# A nanobody against Loigolactobacillus prophage Lp2 protein 8

The binder covers one face of a helix in Loigolactobacillus prophage Lp2 protein 8, together with a neighbouring hydrophobic patch and the loop at the C-terminal end. Structures and outcomes alike come from computation, with nothing measured experimentally.

Target sequence: MKEDLETVIGYMGHRYKTFDPFVIAEKLNVQVEWQNFGERPIGETKYYPTMNGNKAPIILLNEKVRDRPERYFAMAHELGHVIEHEGLESYYEFNRRNRSKVEVEADTFAAHLLTNLFVEEHDRAANNYQELVWTYGFPKMSSY

Starting nanobody: EVQLVESGGGLVQAGGSLRLSCVASGISIKFKLMAWYRQPPGNERDWVATIIGSLTFYADSVKGRFTVSRDNAKNTLYLQMNSLEPEDTATYYCWDYDDDIWGQGTLVTVSS

Backbone model:
């Protein structure tokens, strides 16, 4: 599982010349739209029939994060749904029944992709979790 | 029904090592965002380490000394603590970020 994910992300970076999830979605011809969801959700992936009878993914992102670092984590999370499902309808049906597991896998995809994007944009690895929070909207690790 | 149970705490001399365990029941921790926190006496819980998939992140104060890991077959999160210092004295908690569930904690005391 771990090796498969890192292999997929490495392939994507080589193939598309970037780890930026917005650019990758564009190059995959995945439609991305911004919507006013109110507070939640931050993003959503849906599938629509195409004219040739296949189904195509569309990523919906919450307008509230459009100009915030969270747009990156949200986009990468939704892209994770698209990539890990390979666009298969039966896989989407299965994952609907296992939503909590699928969401965790999408978060893991997002974290791995965006740590690579950090290297791409800064020419160094992120050594401080806070940098990832500020740059890409990773979950905050507040004091409690 | 869902529980996280920490163990492995105790008294150790400065420079020593301990391995903490957090056993999950009622849920799988596979791929979850899991974290270790610690609460020094009279203070709030401070972040120690996070694991997301295979990625690990550490507070500056423990980087290079502590290692977080997980064993999916045992449904267990670990914190290997090396080169312990008196400032590491705290109650250590594991946290399931995705479900917002905390363990009860295990006390670590580091004597000089």

Numbering runs sequentially along each chain and follows no antibody scheme. The binder's CDR1 and CDR2 meet the target helix between Val104 and His112, CDR1 and CDR3 cover target Pro139 and Met141, and the framework lies along the target's tail. Every replacement is in the binder, and each variant is compared with the parent sequence, meaning the best design so far.

## CDR3 beside target Asp107 and Pro139

The replacement p.Asp98Leu changes an aspartate that sits near the like charge of target Asp107. This variant is predicted to bind far more strongly and becomes the parent sequence. Leu98 only grazes target Ser100, Glu103, Val104 and Asp107, while binder Ile52 gains contact with Asp107. Relief of charge repulsion probably matters more than the leucine's own packing.

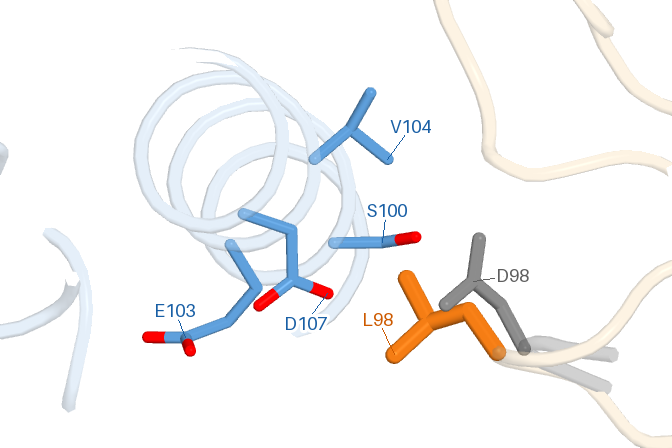
The site of p.Asp98Leu, with the old side chain gray, the new one orange, and target Ser100, Glu103, Val104 and Asp107 blue. In every panel, a dashed line is a polar contact in that particular model; the text goes by what most predictions agree on, which may be fewer bonds.

Next door, p.Tyr97Asp exchanges a ring resting on target Pro139 for a carboxylate. The computed verdict is strongly destabilizing for binding. No reliable bound arrangement emerges, plausibly because the proline loses its cover and a negative charge arrives near an acidic helix.

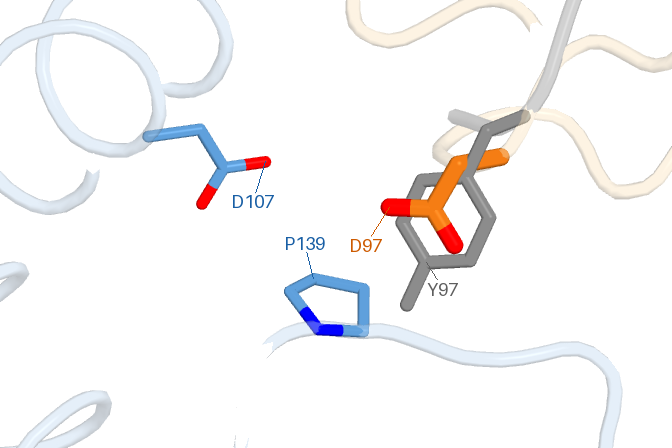
The site of p.Tyr97Asp, with target Asp107 and Pro139.

## The CDR loops along the target helix

In p.Leu33Val + p.Ile52Val + p.Gly53Ile, the outgoing leucine touches target Pro139 and Met141, the isoleucine meets Asp107, Thr108 and Ala111, and the glycine skims Thr108 and His112. Assuming the binder acquires all three, the complex is expected to be far less stable. The binder cannot be placed with confidence. Shortened hydrophobic side chains and crowding at position 53 are both possible causes.

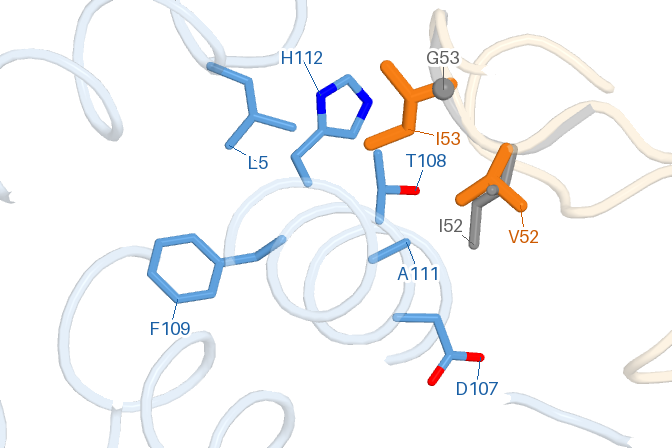
The replacements p.Ile52Val + p.Gly53Ile laid onto the earlier pose, with target Asp107, Thr108, Ala111 and His112.

In CDR1, p.Phe31Leu alters a residue whose backbone hydrogen-bonds to target Thr108. Predicted binding improves, and the replacement is carried forward. Leu31 keeps the bond and also packs against Thr108, suggesting that a smaller aliphatic group fits the helix better than the ring.

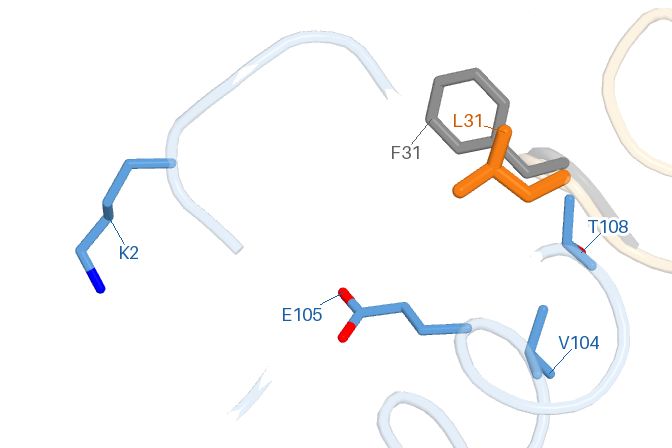
The site of p.Phe31Leu, with target Lys2, Val104, Glu105 and Thr108.

The reversion p.Leu98Asp removes a leucine in light contact with target Val104 and Asp107. What it produces in the model is weaker binding, so Leu98 stays. Asp98 again lies near target Asp107, and binder Asp46 loses its hydrogen bond to target Ser143. This supports the idea that the paired negative charges carry a cost.

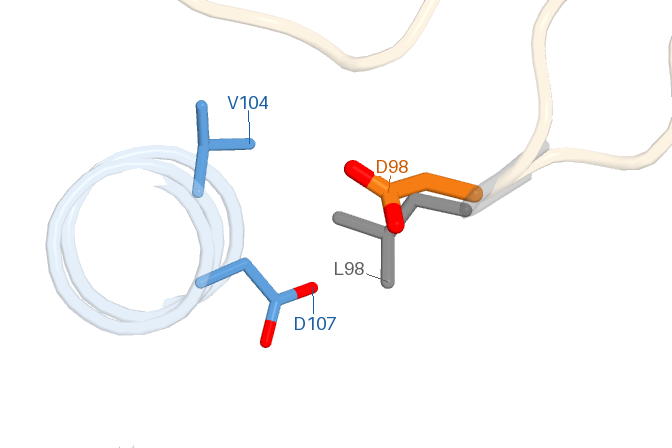
The site of p.Leu98Asp, with target Val104 and Asp107.

The variant p.Ile52Phe + p.Leu98Asp + p.Asp99Leu combines that reversion with changes to the isoleucine on target Asp107, Thr108 and Ala111 and to an aspartate with no steady partner. It is predicted to bind more strongly and becomes the parent sequence, with all three replacements. Phe52 keeps the helix contacts and extends to target Phe73, Phe138 and Pro139. Binder Thr50 gains target Tyr129 and Met141, while the framework gains contact with Ser142 and loses some with Ser143 and Tyr144. Since Asp98 restores the like-charge pairing and Leu99 finds no lasting contact, the ring is the likeliest source of the gain, although it is not tested alone.

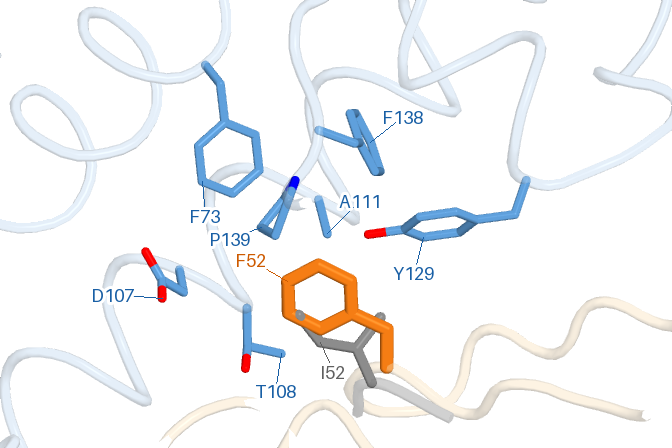
The site of p.Ile52Phe, with target Phe73, Asp107, Thr108, Ala111, Phe138 and Pro139.

## Between the helix and the Pro139 loop

With p.Tyr97His, a smaller ring takes the place of the one on target Pro139. The computed verdict is roughly neutral for binding, and Tyr97 is retained. His97 still covers the proline, which may be the main requirement here. Binder Leu33 gains target Tyr129 as binder Phe52 loses Thr108.

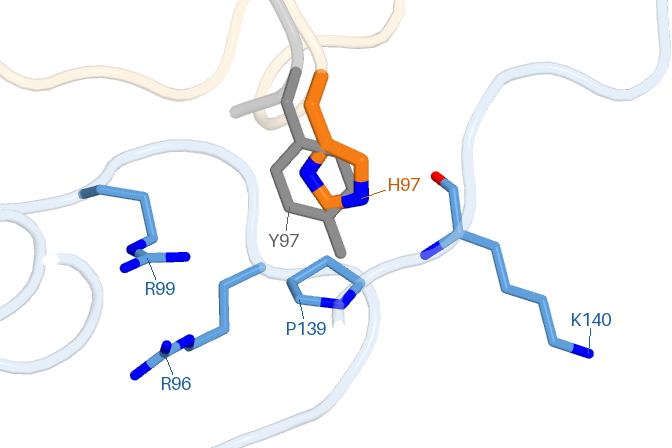
The site of p.Tyr97His, with target Arg96, Arg99, Pro139 and Lys140.

The combination p.Phe52Leu + p.Ser54Gly + p.Leu99Arg changes the ring spanning the target's helix and loop, a serine whose backbone bonds to target His112, and a leucine without steady contacts. Should the binder acquire these, the modelled complex is less stable. Leu52 reaches only target Ala111, Gly54 keeps the backbone bond, and Arg99 finds no partner. Binder Leu31 also loses its hold on target Thr108. Reduced packing along the helix is a plausible cause.

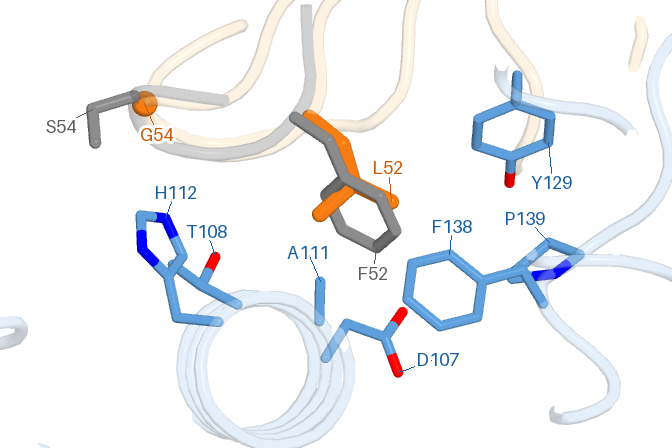
The sites of p.Phe52Leu + p.Ser54Gly, with target Ala111, His112, Phe138 and Pro139.

The replacement p.Leu31Ile moves the branch point of a residue that both packs against and hydrogen-bonds to target Thr108. Predicted binding is essentially unchanged, and Leu31 stays. Ile31 keeps both interactions and adds target Val104 and Glu105, but binder Lys32 loses Val104, so the changes may cancel.

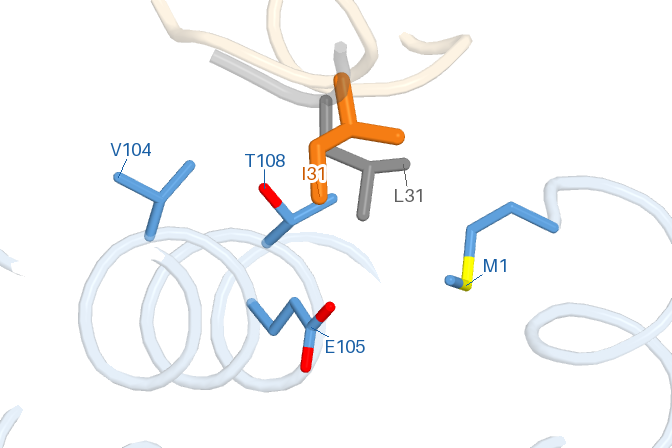
The site of p.Leu31Ile, with target Met1, Val104, Glu105 and Thr108.

Three leucines change in p.Leu31Gln + p.Leu33Asn + p.Leu55Ala. The first lies on target Thr108, the second on Pro139 and Met141, and the third on Ala111, His112 and Thr115. What this produces is far weaker predicted binding. No dependable complex is modelled, probably because polar or short side chains give up hydrophobic contact at several sites together.

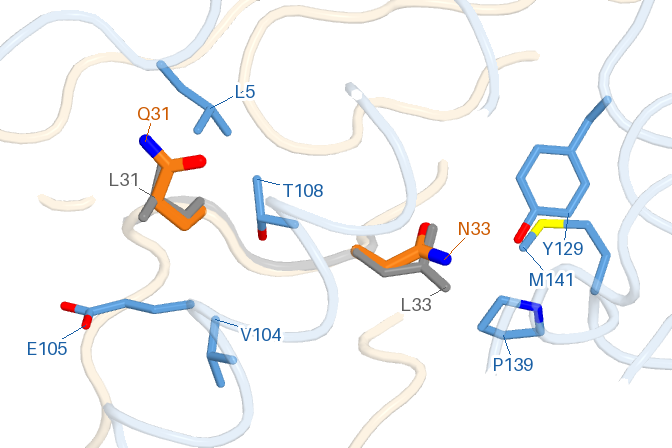
The replacements p.Leu31Gln + p.Leu33Asn laid onto the earlier pose, with target Thr108, Pro139 and Met141.

The variant p.Phe52Gln + p.Ser54Arg + p.Tyr97Phe alters the ring between helix and loop, the serine bonded to target His112 and the tyrosine on target Pro139. It is expected to bind far more weakly than the parent sequence. Arg54 adds a salt bridge to target Glu6, Phe97 adds target Arg96, and binder Asp98 leaves Asp107 to bond with the backbone of target Arg99. Gln52, however, retains only target Ala111. The new contacts apparently cannot make up for the lost aromatic packing.

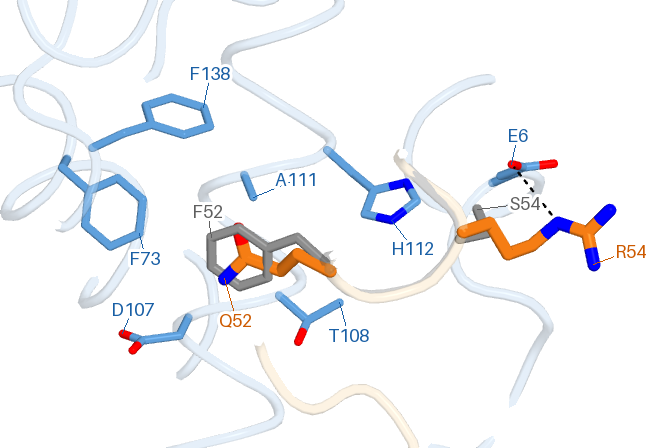
The sites of p.Phe52Gln + p.Ser54Arg, with target Glu6, Phe73, Ala111, His112 and Phe138.

In p.Phe52His + p.Gly53Thr + p.Asp98Trp, the same ring changes along with the glycine skimming target Thr108 and His112 and the aspartate near target Asp107. The computed verdict is strongly destabilizing for binding. Without a trustworthy pose, a more polar ring at 52 cannot be distinguished as the cause from added bulk at 53 or 98.

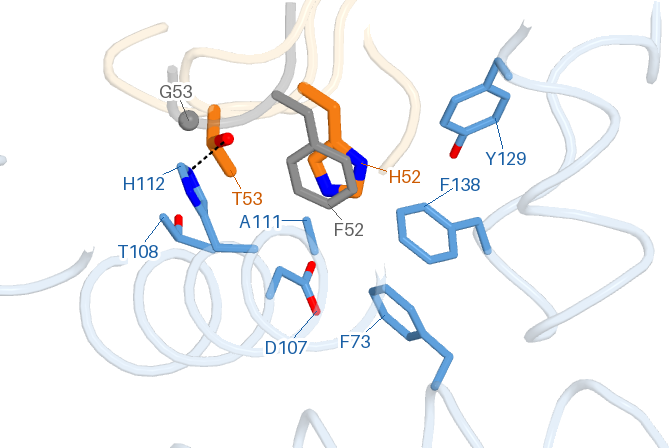
The sites of p.Phe52His + p.Gly53Thr, with target Phe73, Thr108, Ala111, His112 and Phe138.

The replacement p.Tyr97Trp enlarges the ring on target Pro139. Assuming the binder acquires it, the complex is predicted to be about as stable as before, so Tyr97 stays. Trp97 touches target Arg99 as well as Pro139, and binder Asp98 no longer sits close to Asp107. The contacts do not explain why this brings no gain.

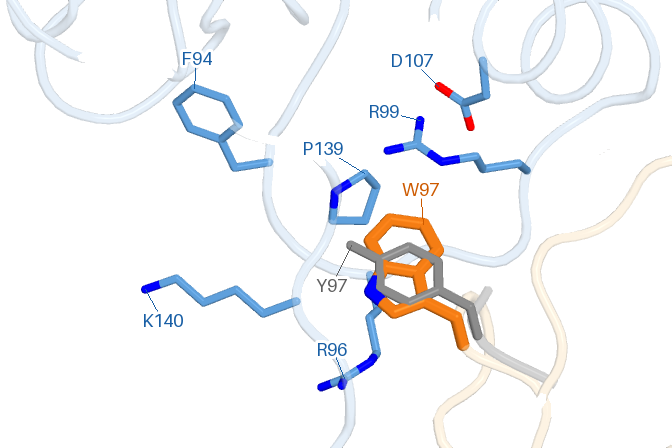
The site of p.Tyr97Trp, with target Arg96, Arg99, Asp107 and Pro139.

The variant p.Leu33Val + p.Gly53Leu + p.Asp98Met changes the leucine on target Pro139 and Met141, the glycine beside Thr108 and His112, and the aspartate near Asp107. Predicted binding is sharply reduced, and the binder's position becomes uncertain. Because position 98 accepts leucine, suspicion falls less on methionine than on the shorter residue at 33 or the larger one at 53.

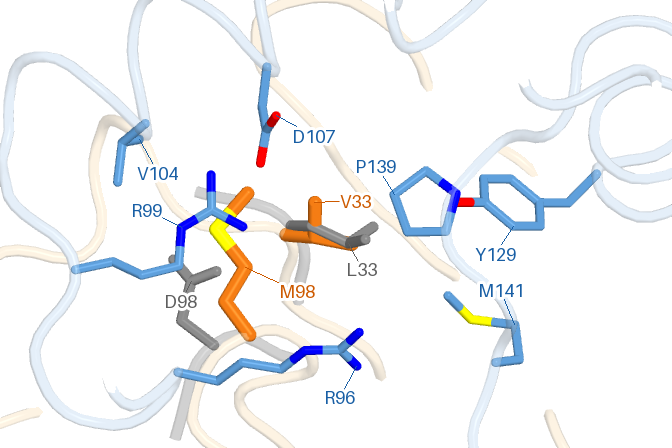
The replacements p.Asp98Met + p.Leu33Val laid onto the earlier pose, with target Val104, Asp107, Pro139 and Met141.

## Around target His112 and Met141

With p.Ser54Phe, a ring replaces the serine whose backbone bonds to target His112. What it produces in the model is much the same binding, and Ser54 is kept. Phe54 preserves the bond and touches target Met1, Lys2, Leu5 and His112, but binder Leu31 and Phe52 stop packing against target Thr108, which may offset the gain.

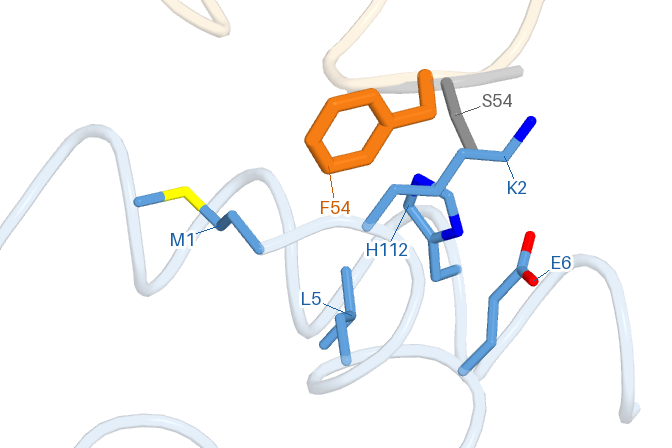
The site of p.Ser54Phe, with target Met1, Lys2, Leu5, Glu6 and His112.

In p.Ala35Ile + p.Asp98Asn + p.Leu99Val, the outgoing alanine just reaches target Met141, the aspartate neighbours Asp107, and the leucine has no steady partner. The variant is predicted to bind far more weakly than the parent sequence. Asn98 removes the like charge and Val99 stays uninvolved. Ile35 packs against target Met141, but binder Leu33 and Thr50 lose that methionine, and binder Tyr37 loses its packing with target Ser142. Bulk at 35 may be displacing its neighbours.

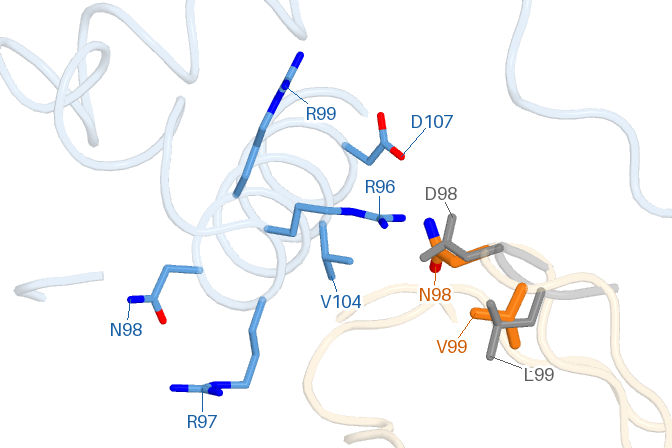
The sites of p.Asp98Asn + p.Leu99Val, with target Asn98, Arg99, Val104 and Asp107.

The replacement p.Leu55Ser puts a small polar group where leucine covers target Ala111, His112 and Thr115. The computed verdict is strongly destabilizing for binding. Ser55 merely brushes target His112, and binder Phe52 loses Thr108. As a lone replacement, it points directly to the value of hydrophobic cover on this stretch of helix.

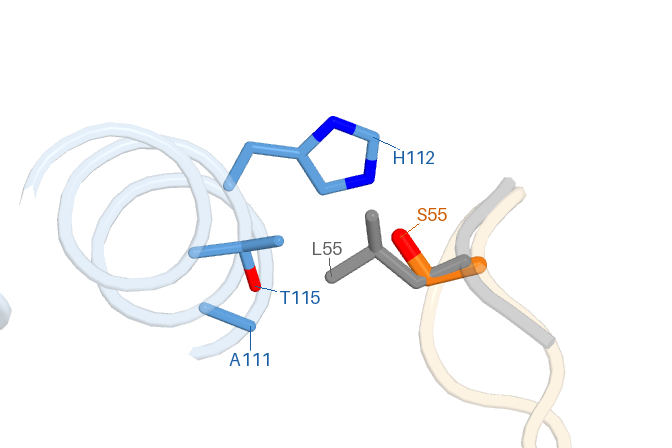
The site of p.Leu55Ser, with target Ala111, His112 and Thr115.

## The whole interface

The best design carries p.Phe31Leu + p.Ile52Phe + p.Asp99Leu relative to the start, with aspartate back at position 98. Its interface is modelled confidently, and its predicted binding is far better than that of the starting nanobody.

Final sequence: EVQLVESGGGLVQAGGSLRLSCVASGISIKLKLMAWYRQPPGNERDWVATIFGSLTFYADSVKGRFTVSRDNAKNTLYLQMNSLEPEDTATYYCWDYDLDIWGQGTLVTVSS

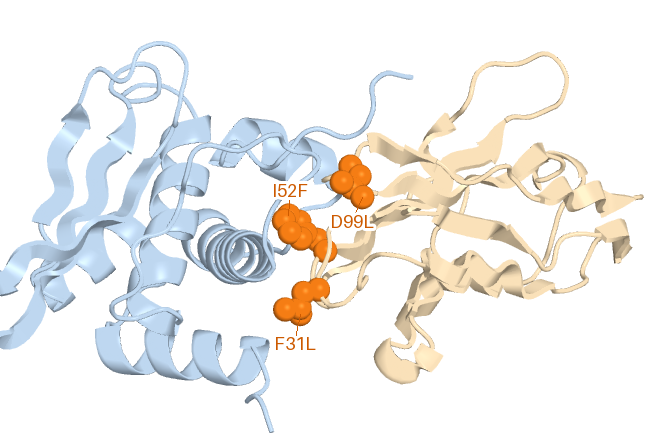
The final complex, with the target pale blue, the binder pale orange and the side chains that differ from the start as orange spheres.

The predictions favor a binder that lays hydrophobic side chains across the target's helix and adjoining loop. Binder Phe52 reaches from target Ala111 to Phe73, Phe138 and Pro139, while binder Leu55 covers Ala111, His112 and Thr115. Position 31 suits leucine or isoleucine against target Thr108, and position 97 suits a ring on target Pro139, with tyrosine, histidine and tryptophan about equal. Position 54 bonds through its backbone and accepts serine or phenylalanine. Leucine is favored over aspartate at 98, although it is untested alongside Phe52.

The predictions disfavor aspartate at 97 and serine at 55. On the less direct evidence of combined replacements, they also favor keeping binder Leu33 on target Pro139 and Met141, leaving Ala35 and Gly53 small, and avoiding smaller or more polar side chains at 52.